# Mutating a minibinder against a thiamine phosphate synthase/TenI domain protein

The target is a thiamine phosphate synthase/TenI domain-containing protein from Alphaproteobacteria bacterium.

Target sequence: MKQGLYLICGAETPDPITSFAKEKAGRPDALLCDPAGMTDAELRKFAAAVQAENVAFIVKNDVETALRIGADGVQIDYRPDIKKIRSKIGDIALGVLCATRDEAMRAGEAGADYIGFDGENAKELTEWWAELFNLPCVDFNPSDSSDSADFRVKPLGG

Starting binder: MSEAEEEIRRAYRMMKLSYMALERLKRKLLEEPPEDPEEREEARRAIEELERRYAERYGPAGLFYEELERRR

The two are predicted to dock like this:
């Protein structure tokens, strides 16, 4: 089964534009950017470079920054008020990082566009989700080689 | 690039996160179809409903996804 490729750009990634240029031959589908330590101008420049390759630019956690810089989506940790976030962000993608089956089901019902799992249970949760639900899932544990996720992840520069 | 082209490409980027699951469902129906014809038809209708929803949400990009993927 073909998986998508989801790149991860953490706050400690030096020179993210150059690092992304090395990865674009792998035809990534999306990139998750931790915006900490970057200005809006830096984020817009990085997002533009990523988006020029038709890669979705997703901002980690910071909903206001995602909207302000024109990101393609935002990924949040699970929280009870997801419907409010869904309403606030309009049509951009919403990912929700979940720790339990219940959180994933509630996030999907609330309007998430994809579900993410991490931690030591990520493989089990991903396999369970993929068998039962149509919403995409991402296994954010890079040591986890689950083929059941819709996306495999790769840290930028790693 | 025109404003219309930018909107189509934006929708395409947002669709990638949704369309991978749709492709998985289509491949599963092709490769491991249910024996029961009613179950096969139900699966086909579910796929069509998802395609309709994505076209409504993402507009023209939902209609041009395969062409946009080919151009990568």
């Amino acid at each position: 089964m073909k998986q998508g490729l989801y790149l991860i750009c953490g706050a400690e990634t030096p020179d993210p534009i150059t690092s992304f240029a090395k990865e674009k031959a792998g035809r990534p589908d999306a990139l998750l950017c931790d915006p900490a330590g970057m200005t809006d101008a830096e984020l817009r420049k990085f997002a533009a470079a990523v988006q020029a390759e038709n890669v979705a630019f997703i901002v980690k956690n910071d909903v206001e920054t995602a909207l302000r810089i024109g990101a393609d989506g935002v990924q949040i940790d699970y929280r009870p008020d997801i419907k409010k976030i869904r309403s606030k962000i309009g049509d951009i993608a919403l990912g929700v990082l979940c720790a339990t089956r219940d959180e994933a089901m509630r996030a999907g019902e609330a309007g998430a566009d994809y579900i993410g799992f991490d931690g030591e249970n990520a493989k089990e949760l991903t396999e369970w989700w993929a068998e039962l639900f149509n919403l995409p899932c991402v296994d954010f544990n890079p040591s986890d080689s689950s083929d059941s996720a819709d996306f495999r992840v790769k840290p930028l520069g790693g | 690039m025109s404003e219309a082209e930018e909107e189509i490409r934006r929708a395409y980027r947002m669709m990638k996160l949704s369309y991978m699951a749709l492709e998985r469902l289509k491949r599963k129906l092709l490769e491991e179809p249910p024996e029961d014809p009613e179950e096969r038809e139900e699966a086909r209708r579910a796929i069509e409903e998802l395609e309709r929803r994505y076209a409504e949400r993402y507009g023209p990009a939902g209609l041009f996804y395969e062409e946009l993927e080919r151009r990568r």

All structures and binding outcomes here are computer predictions, not measurements.

## Trial 1: M14->K/A21->G

Both positions are on the binder's first helix, where M14 lies against target D72, D91 and I92, and A21 against target P136. Computed binding goes up sharply, and this design becomes the parent.

K14 keeps the I92 contact and forms a salt bridge with D91, while G21 only grazes N134 and P136. Binder L17, S18 and M20 gain contacts too. A positive charge plausibly suits this acidic patch better than methionine, though neither mutation is tested alone.

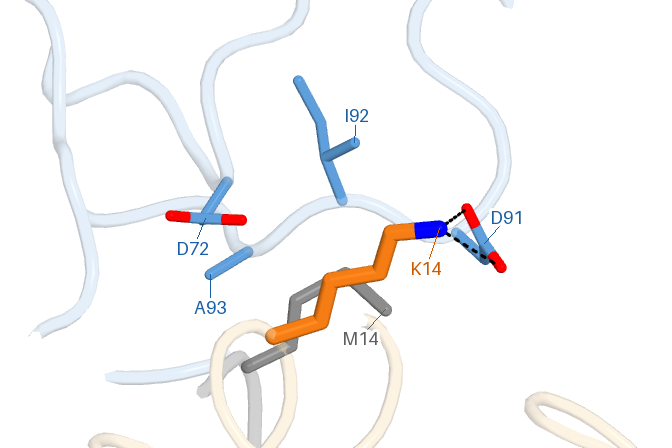
M14->K beside target D72, D91, I92 and A93, with the old side chain gray, the new one orange and target residues blue. Throughout, dashed lines are the polar contacts of just the one model drawn; the text goes by what most predictions agree on, which may be fewer bonds.

## Trial 2: I8->V/L30->E

Neither of these first-helix residues makes a lasting contact with the target. Predicted binding is weaker, so the parent stays.

The replacements don't reach the target either, yet binder S18, M20 and R57 each lose a contact. Shrinking one hydrophobic side chain and charging another may disturb how the binder holds its helices.

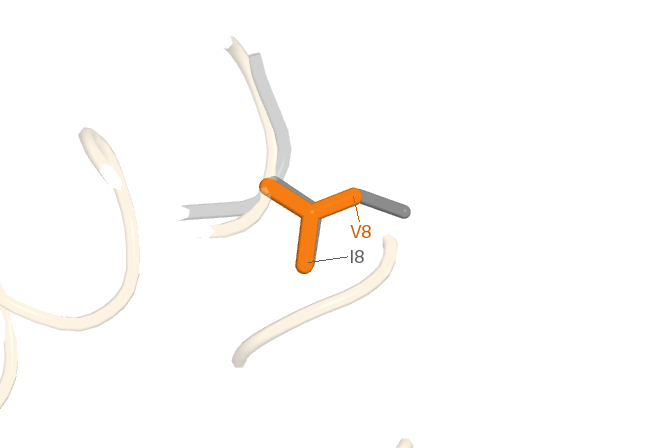
I8->V, with no target residue near enough to draw.

## Trial 3: E69->Q

Binder E69, on the third helix, sits near the similarly charged target D29. With glutamine there, the modelled interaction gets much weaker, and the mutation is dropped.

Q69 just brushes target N54, and binder Y65 gains a hydrogen bond to the same residue. Meanwhile, binder R13, M20 and R24 lose contacts with V55, P136 and the F133 backbone, respectively. The pose seems to shift, so removing an apparent repulsion can have costs elsewhere.

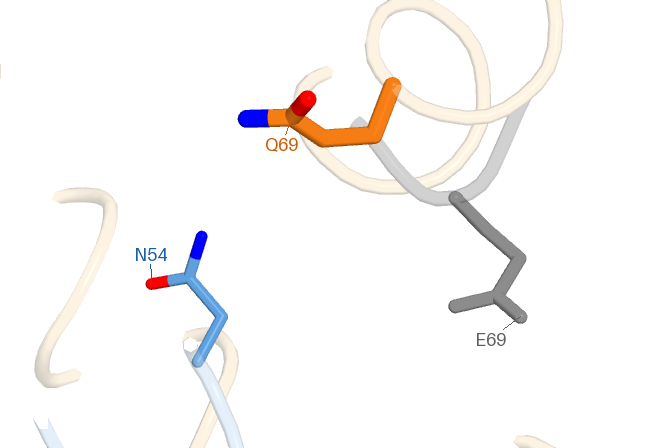
E69->Q near target N54, with the old binder laid onto the new pose.

## Trial 4: G21->E/R24->K

Binder G21 has only glancing contact with the target's N134–P136 loop. One turn along, R24 touches M1, hydrogen-bonds to the backbone of F133 and N134, and pairs with D150. The variant scores above the parent in the model and replaces it.

E21 lies along N134, L135 and P136. K24 rests against N134 and keeps both the hydrogen bond to it and the D150 salt bridge. Fuller coverage of the loop may be the reason, and glutamate also favors a helix more than glycine does, but the two mutations share the credit.

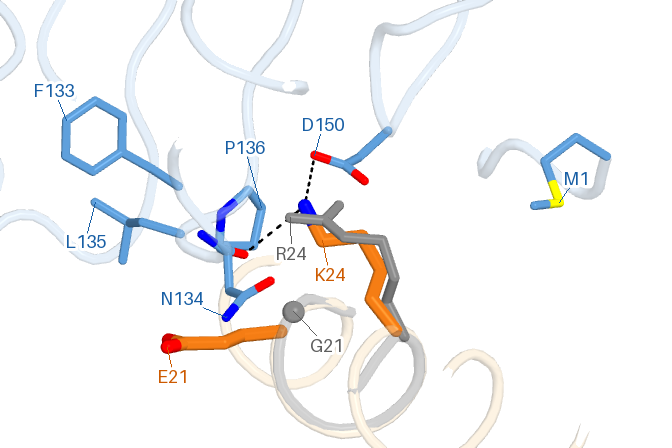
R24->K and G21->E with target M1, F133, N134, L135, P136 and D150.

## Trial 5: E21->A/R72->F

Binder E21 covers the N134–P136 loop. R72, the binder's last residue, hydrogen-bonds to the backbone of target R27 and P28 and forms a salt bridge with D29. Computed binding goes down, and neither mutation is kept.

F72 gives up all those bonds for a contact with target N54. A21 no longer reaches L135, and binder K24 loses its hold on N134. Lost polar contacts at both sites probably outweigh the new ones, which include binder Y58 bonding to target D91.

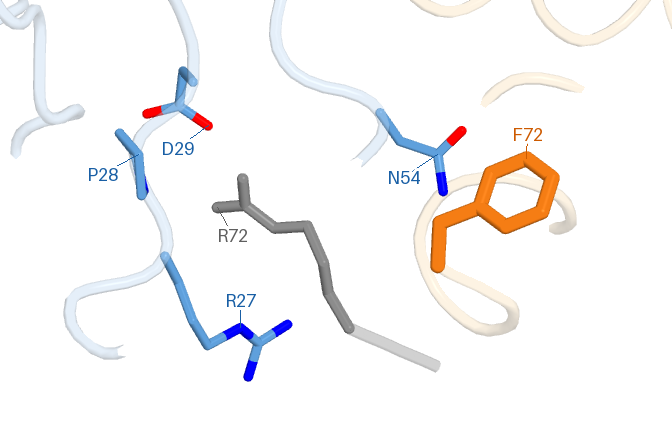
R72->F with target R27, P28, D29 and N54.

## Trial 6: R13->Y/L17->Y

On the first helix, binder R13 contacts target Q51 and N54–A56 and forms a salt bridge with D72. L17 sits in a hydrophobic patch made of target Y6, A30, I58, Y114 and F151. This variant is far less likely to bind, by the model, and is set aside.

It can't be placed on the target reliably, so there are no new contacts to read. Tyrosine cannot replace the salt bridge and may crowd the leucine's site.

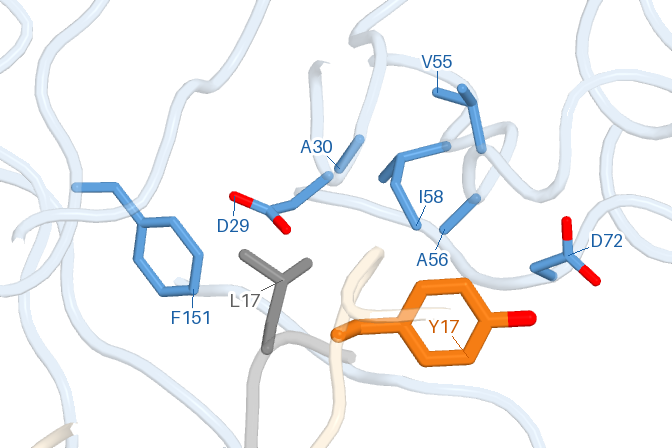
L17->Y with target D29, A30, V55, A56, I58, D72 and F151.

## Trial 7: L17->M/E21->L

Here binder L17 in the hydrophobic patch changes together with E21 on the target loop. Predicted binding is about the same, and the parent is retained.

M17 still meets Y6, Y114 and F151, though not A30 or I58. L21 touches the same three loop residues as glutamate. Unless the effects cancel, methionine looks like a workable substitute at 17, and a charge at 21 looks dispensable.

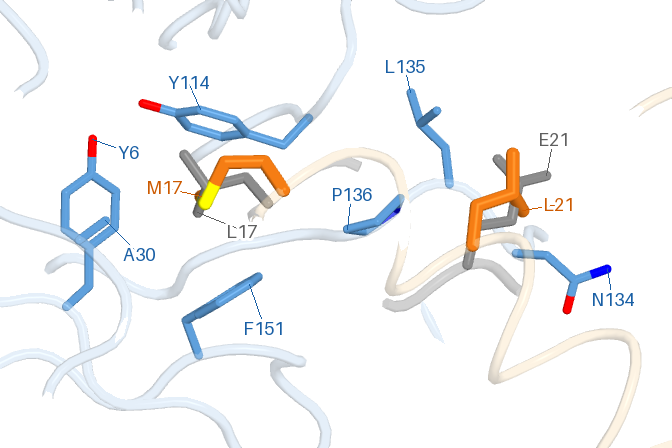
L17->M and E21->L with target Y6, A30, Y114, N134, L135, P136 and F151.

## Trial 8: K14->L/S18->R

Binder K14 pairs with target D91 and touches I92, while S18, a turn away, rests against D113. The modelled interaction weakens greatly, so both mutations are discarded.

L14 contacts D72 and A93 but has no salt bridge. R18 gains one with D113 and bonds to the backbone of D91 and I92, but also comes near the positive target R86. Binder R57 already uses those same partners in the parent, so a second arginine may simply compete with it. Binder K16 and L17 lose contacts as well.

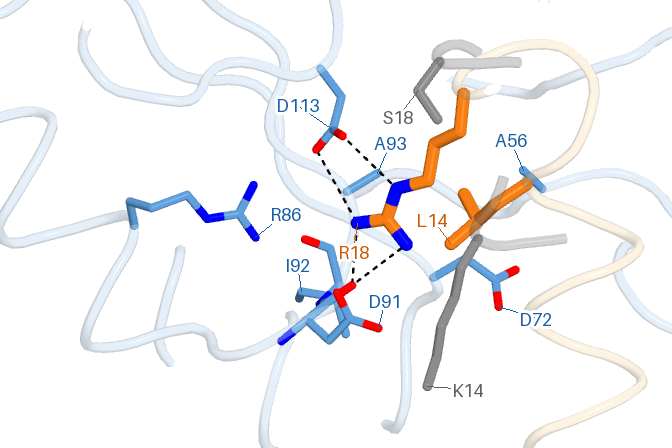
S18->R and K14->L with target A56, D72, R86, D91, I92, A93 and D113.

## Trial 9: K14->R/E21->Y

The residues replaced are binder K14, the partner of target D91, and E21, which lies along N134–P136. Computed binding hardly moves, and the parent stays.

R14 preserves the D91 salt bridge and adds a contact with D72, and Y21 covers the same loop, although binder R57 loses its hydrogen bonds to the target backbone. The result fits the idea that either positive side chain can serve at 14.

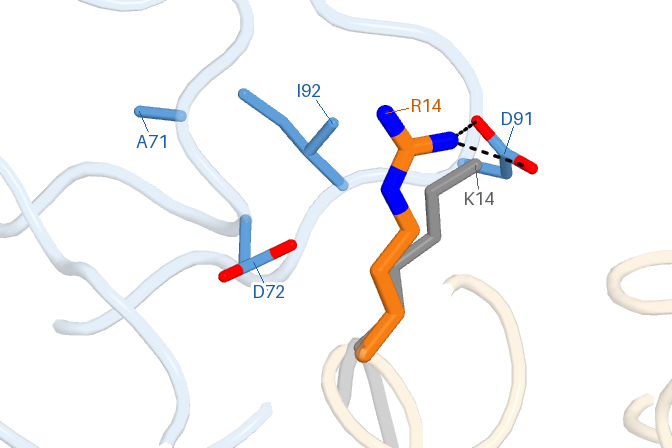
K14->R with target A71, D72, D91 and I92.

## Trial 10: R57->V

From the second helix, binder R57 forms a salt bridge with target D113 and hydrogen-bonds to the backbone of D91 and I92, close to the positive R86. Predicted binding is much weaker with valine, which is rejected.

The model finds no trustworthy pose. Since this is a single mutation, the loss belongs to position 57. Valine has neither the reach nor the charge for arginine's bonds, which apparently matter more than any repulsion from R86.

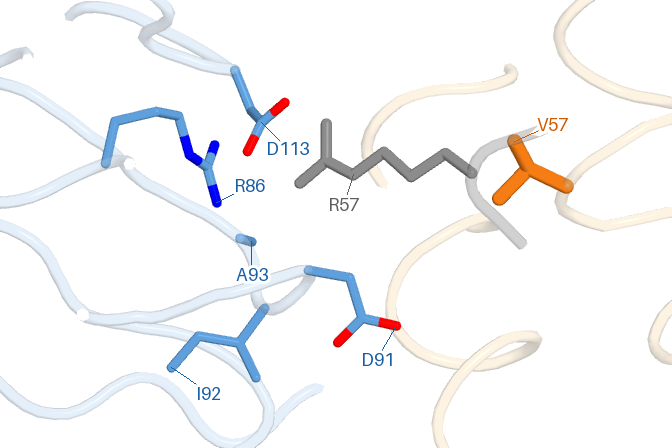
R57->V laid onto the parent's pose, with target R86, D91, I92, A93 and D113.

## Trial 11: R13->Y/L17->V

Binder R13 pairs with target D72, and L17 occupies the hydrophobic patch. In the model, the variant scores far below the parent and is not kept.

Its placement is again uncertain. The tyrosine at 13 is shared with trial 6, making it a suspect, but valine may also be too short to fill the patch.

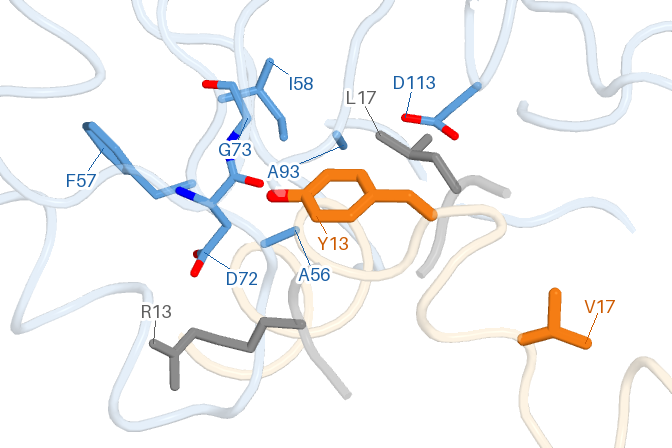
R13->Y and L17->V laid onto the parent's pose, with target A56, F57, I58, D72, G73, A93 and D113.

## Trial 12: E21->M/R72->M

Methionines replace binder E21, on the target's N134–P136 loop, and binder R72, which holds target R27–D29. The modelled interaction gets weaker, leaving the parent in place.

M21 keeps all three loop contacts, whereas M72 finds no stable partner. Together with trial 5, this points to the lost terminal arginine as the likelier cause, although position 21 changes both times.

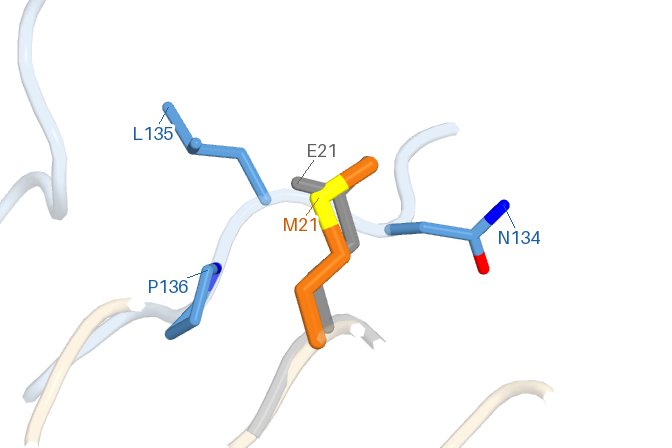
E21->M with target N134, L135 and P136.

## Trial 13: Y54->F

Binder Y54, on the second helix, has no persistent contact with the target. Predicted binding is stronger with phenylalanine, and this becomes the new parent.

F54 doesn't engage the target either, so the contacts offer no explanation. Removing the hydroxyl might improve packing within the binder near R57, but that is a guess.

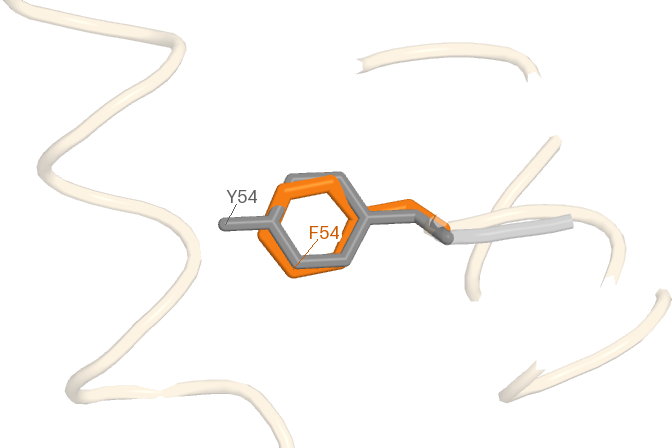
Y54->F, with no target residue close enough to show.

## Trial 14: E21->G/K24->R

These mutations reverse trial 4. In the current parent, E21 touches target N134 and P136, and K24 contacts M1, bonds to the N134 backbone and pairs with D150. Computed binding falls, so E21 and K24 remain.

G21 hardly reaches the loop. R24 keeps the salt bridge but bonds to the backbone of A130, F133 and L135 instead. Extra hydrogen bonds don't guarantee a better prediction, and the glutamate–lysine combination is favored on both backgrounds.

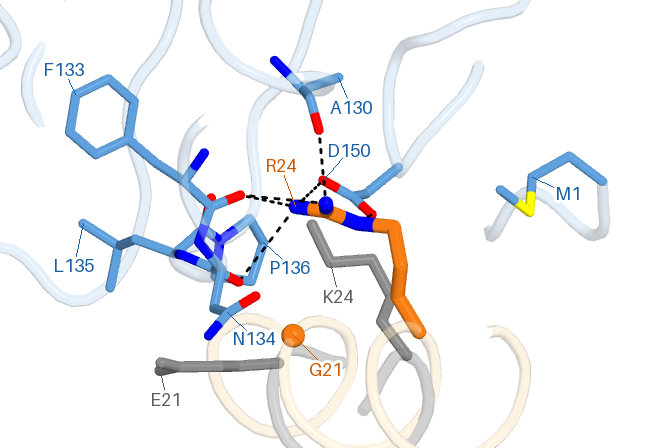
K24->R and E21->G with target M1, A130, F133, N134, L135, P136 and D150.

## Trial 15: Y12->H/R57->N

Binder Y12, on the first helix, leans against target N54, and R57 holds D113 and the D91–I92 backbone. By the model, this design is much less likely to bind, and it is dropped.

No dependable pose emerges. Asparagine is polar but short and neutral, so losing R57 could account for the result, as in trial 10. The effect of H12 can't be separated out.

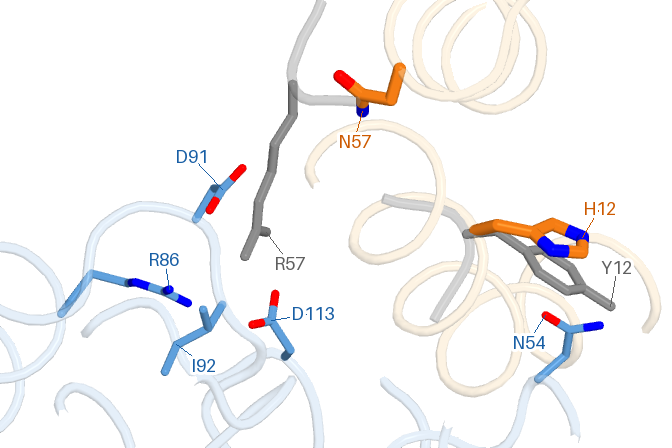
R57->N and Y12->H laid onto the parent's pose, with target N54, R86, D91, I92 and D113.

## Trial 16: R27->L/R57->S

Binder R27, on the first helix, only skims target M1, while R57 has its salt bridge and backbone bonds around D113. Computed binding goes down steeply, and the parent is unchanged.

The model cannot settle on a complex. Serine, like valine and asparagine, probably fails to span the gap that arginine bridges, which leaves little to conclude about L27.

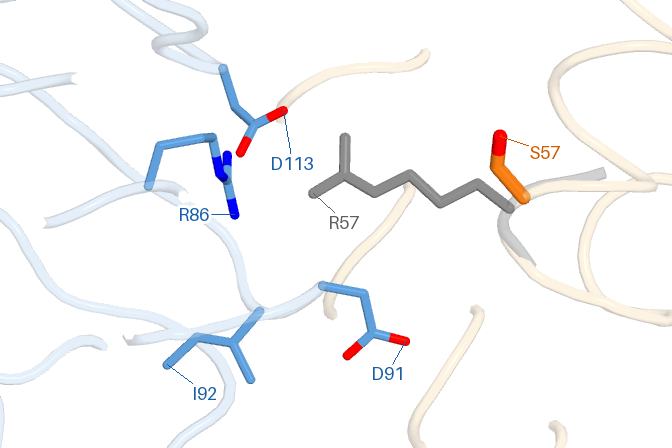
R57->S with target R86, D91, I92 and D113.

## Trial 17: R13->Q/L17->A

Binder R13 contacts target Q51, N54 and V55 and pairs with D72, and L17 fills the patch around Y114 and F151. Predicted binding is far weaker, so neither mutation carries forward.

Once more the pose is unreliable. Glutamine removes the charge and alanine probably leaves the patch largely empty, and either could be responsible.

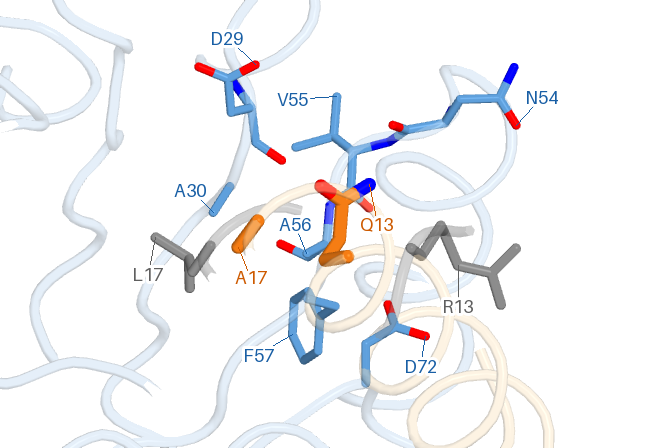
R13->Q and L17->A laid onto the parent's pose, with target D29, A30, N54, V55, A56, F57 and D72.

## Trial 18: E21->F

Binder E21 rests against target N134 and P136. With phenylalanine, the design scores well below the parent in the model, a large drop, and glutamate stays.

F21 touches all of N134–P136. Elsewhere, binder K16 trades its A56 contact for a salt bridge with D29, and M20 loses D150. These changes don't clearly explain the drop. Size or lost charge alone is unconvincing, since tyrosine and leucine appear tolerated here, albeit alongside other mutations in an earlier parent.

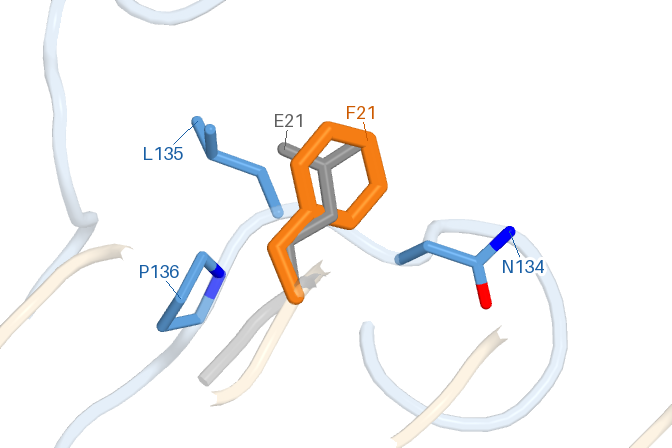
E21->F with target N134, L135 and P136.

## The best design and what this target wants

The best design is the one from trial 13. It carries M14->K/A21->E/R24->K/Y54->F relative to the start, with much stronger predicted binding and a confidently modelled interface.

Final binder: MSEAEEEIRRAYRKMKLSYMELEKLKRKLLEEPPEDPEEREEARRAIEELERRFAERYGPAGLFYEELERRR

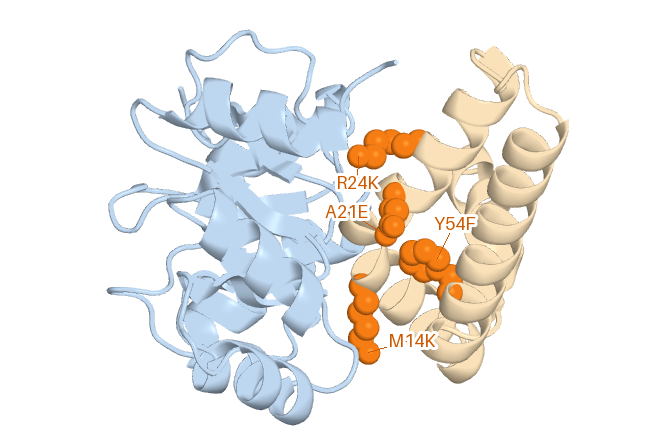
The final complex, with the target pale blue, the binder pale orange and side chains that differ from the start as orange spheres.

The predictions favor a hydrophobic center surrounded by long, positive side chains that reach the target's aspartates. The center is binder position 17, where leucine, or apparently methionine, meets target Y6, Y114 and F151. Around it, binder R13 pairs with target D72, K14 (or arginine) with D91, K24 with D150, R57 with D113 and R72 with D29. The evidence is clearest for R57, which also bonds to the target backbone. R13 only ever changes together with L17, so their shares are unresolved.

At binder position 21, the model favors glutamate against the N134–P136 loop, combined with lysine at 24. It also prefers phenylalanine to tyrosine at binder position 54, away from the interface.

The predictions argue against short, neutral residues at 57, replacing R13 and L17 together, phenylalanine at 21, and trading the positive charge at 14 for an arginine at 18. Variants with a hydrophobic residue at 72 also fare worse, as does I8->V/L30->E outside the interface. Finally, a nearby like charge is not reason enough to mutate a residue: binder E69 and R57 each have one, and replacing either sharply lowers computed binding.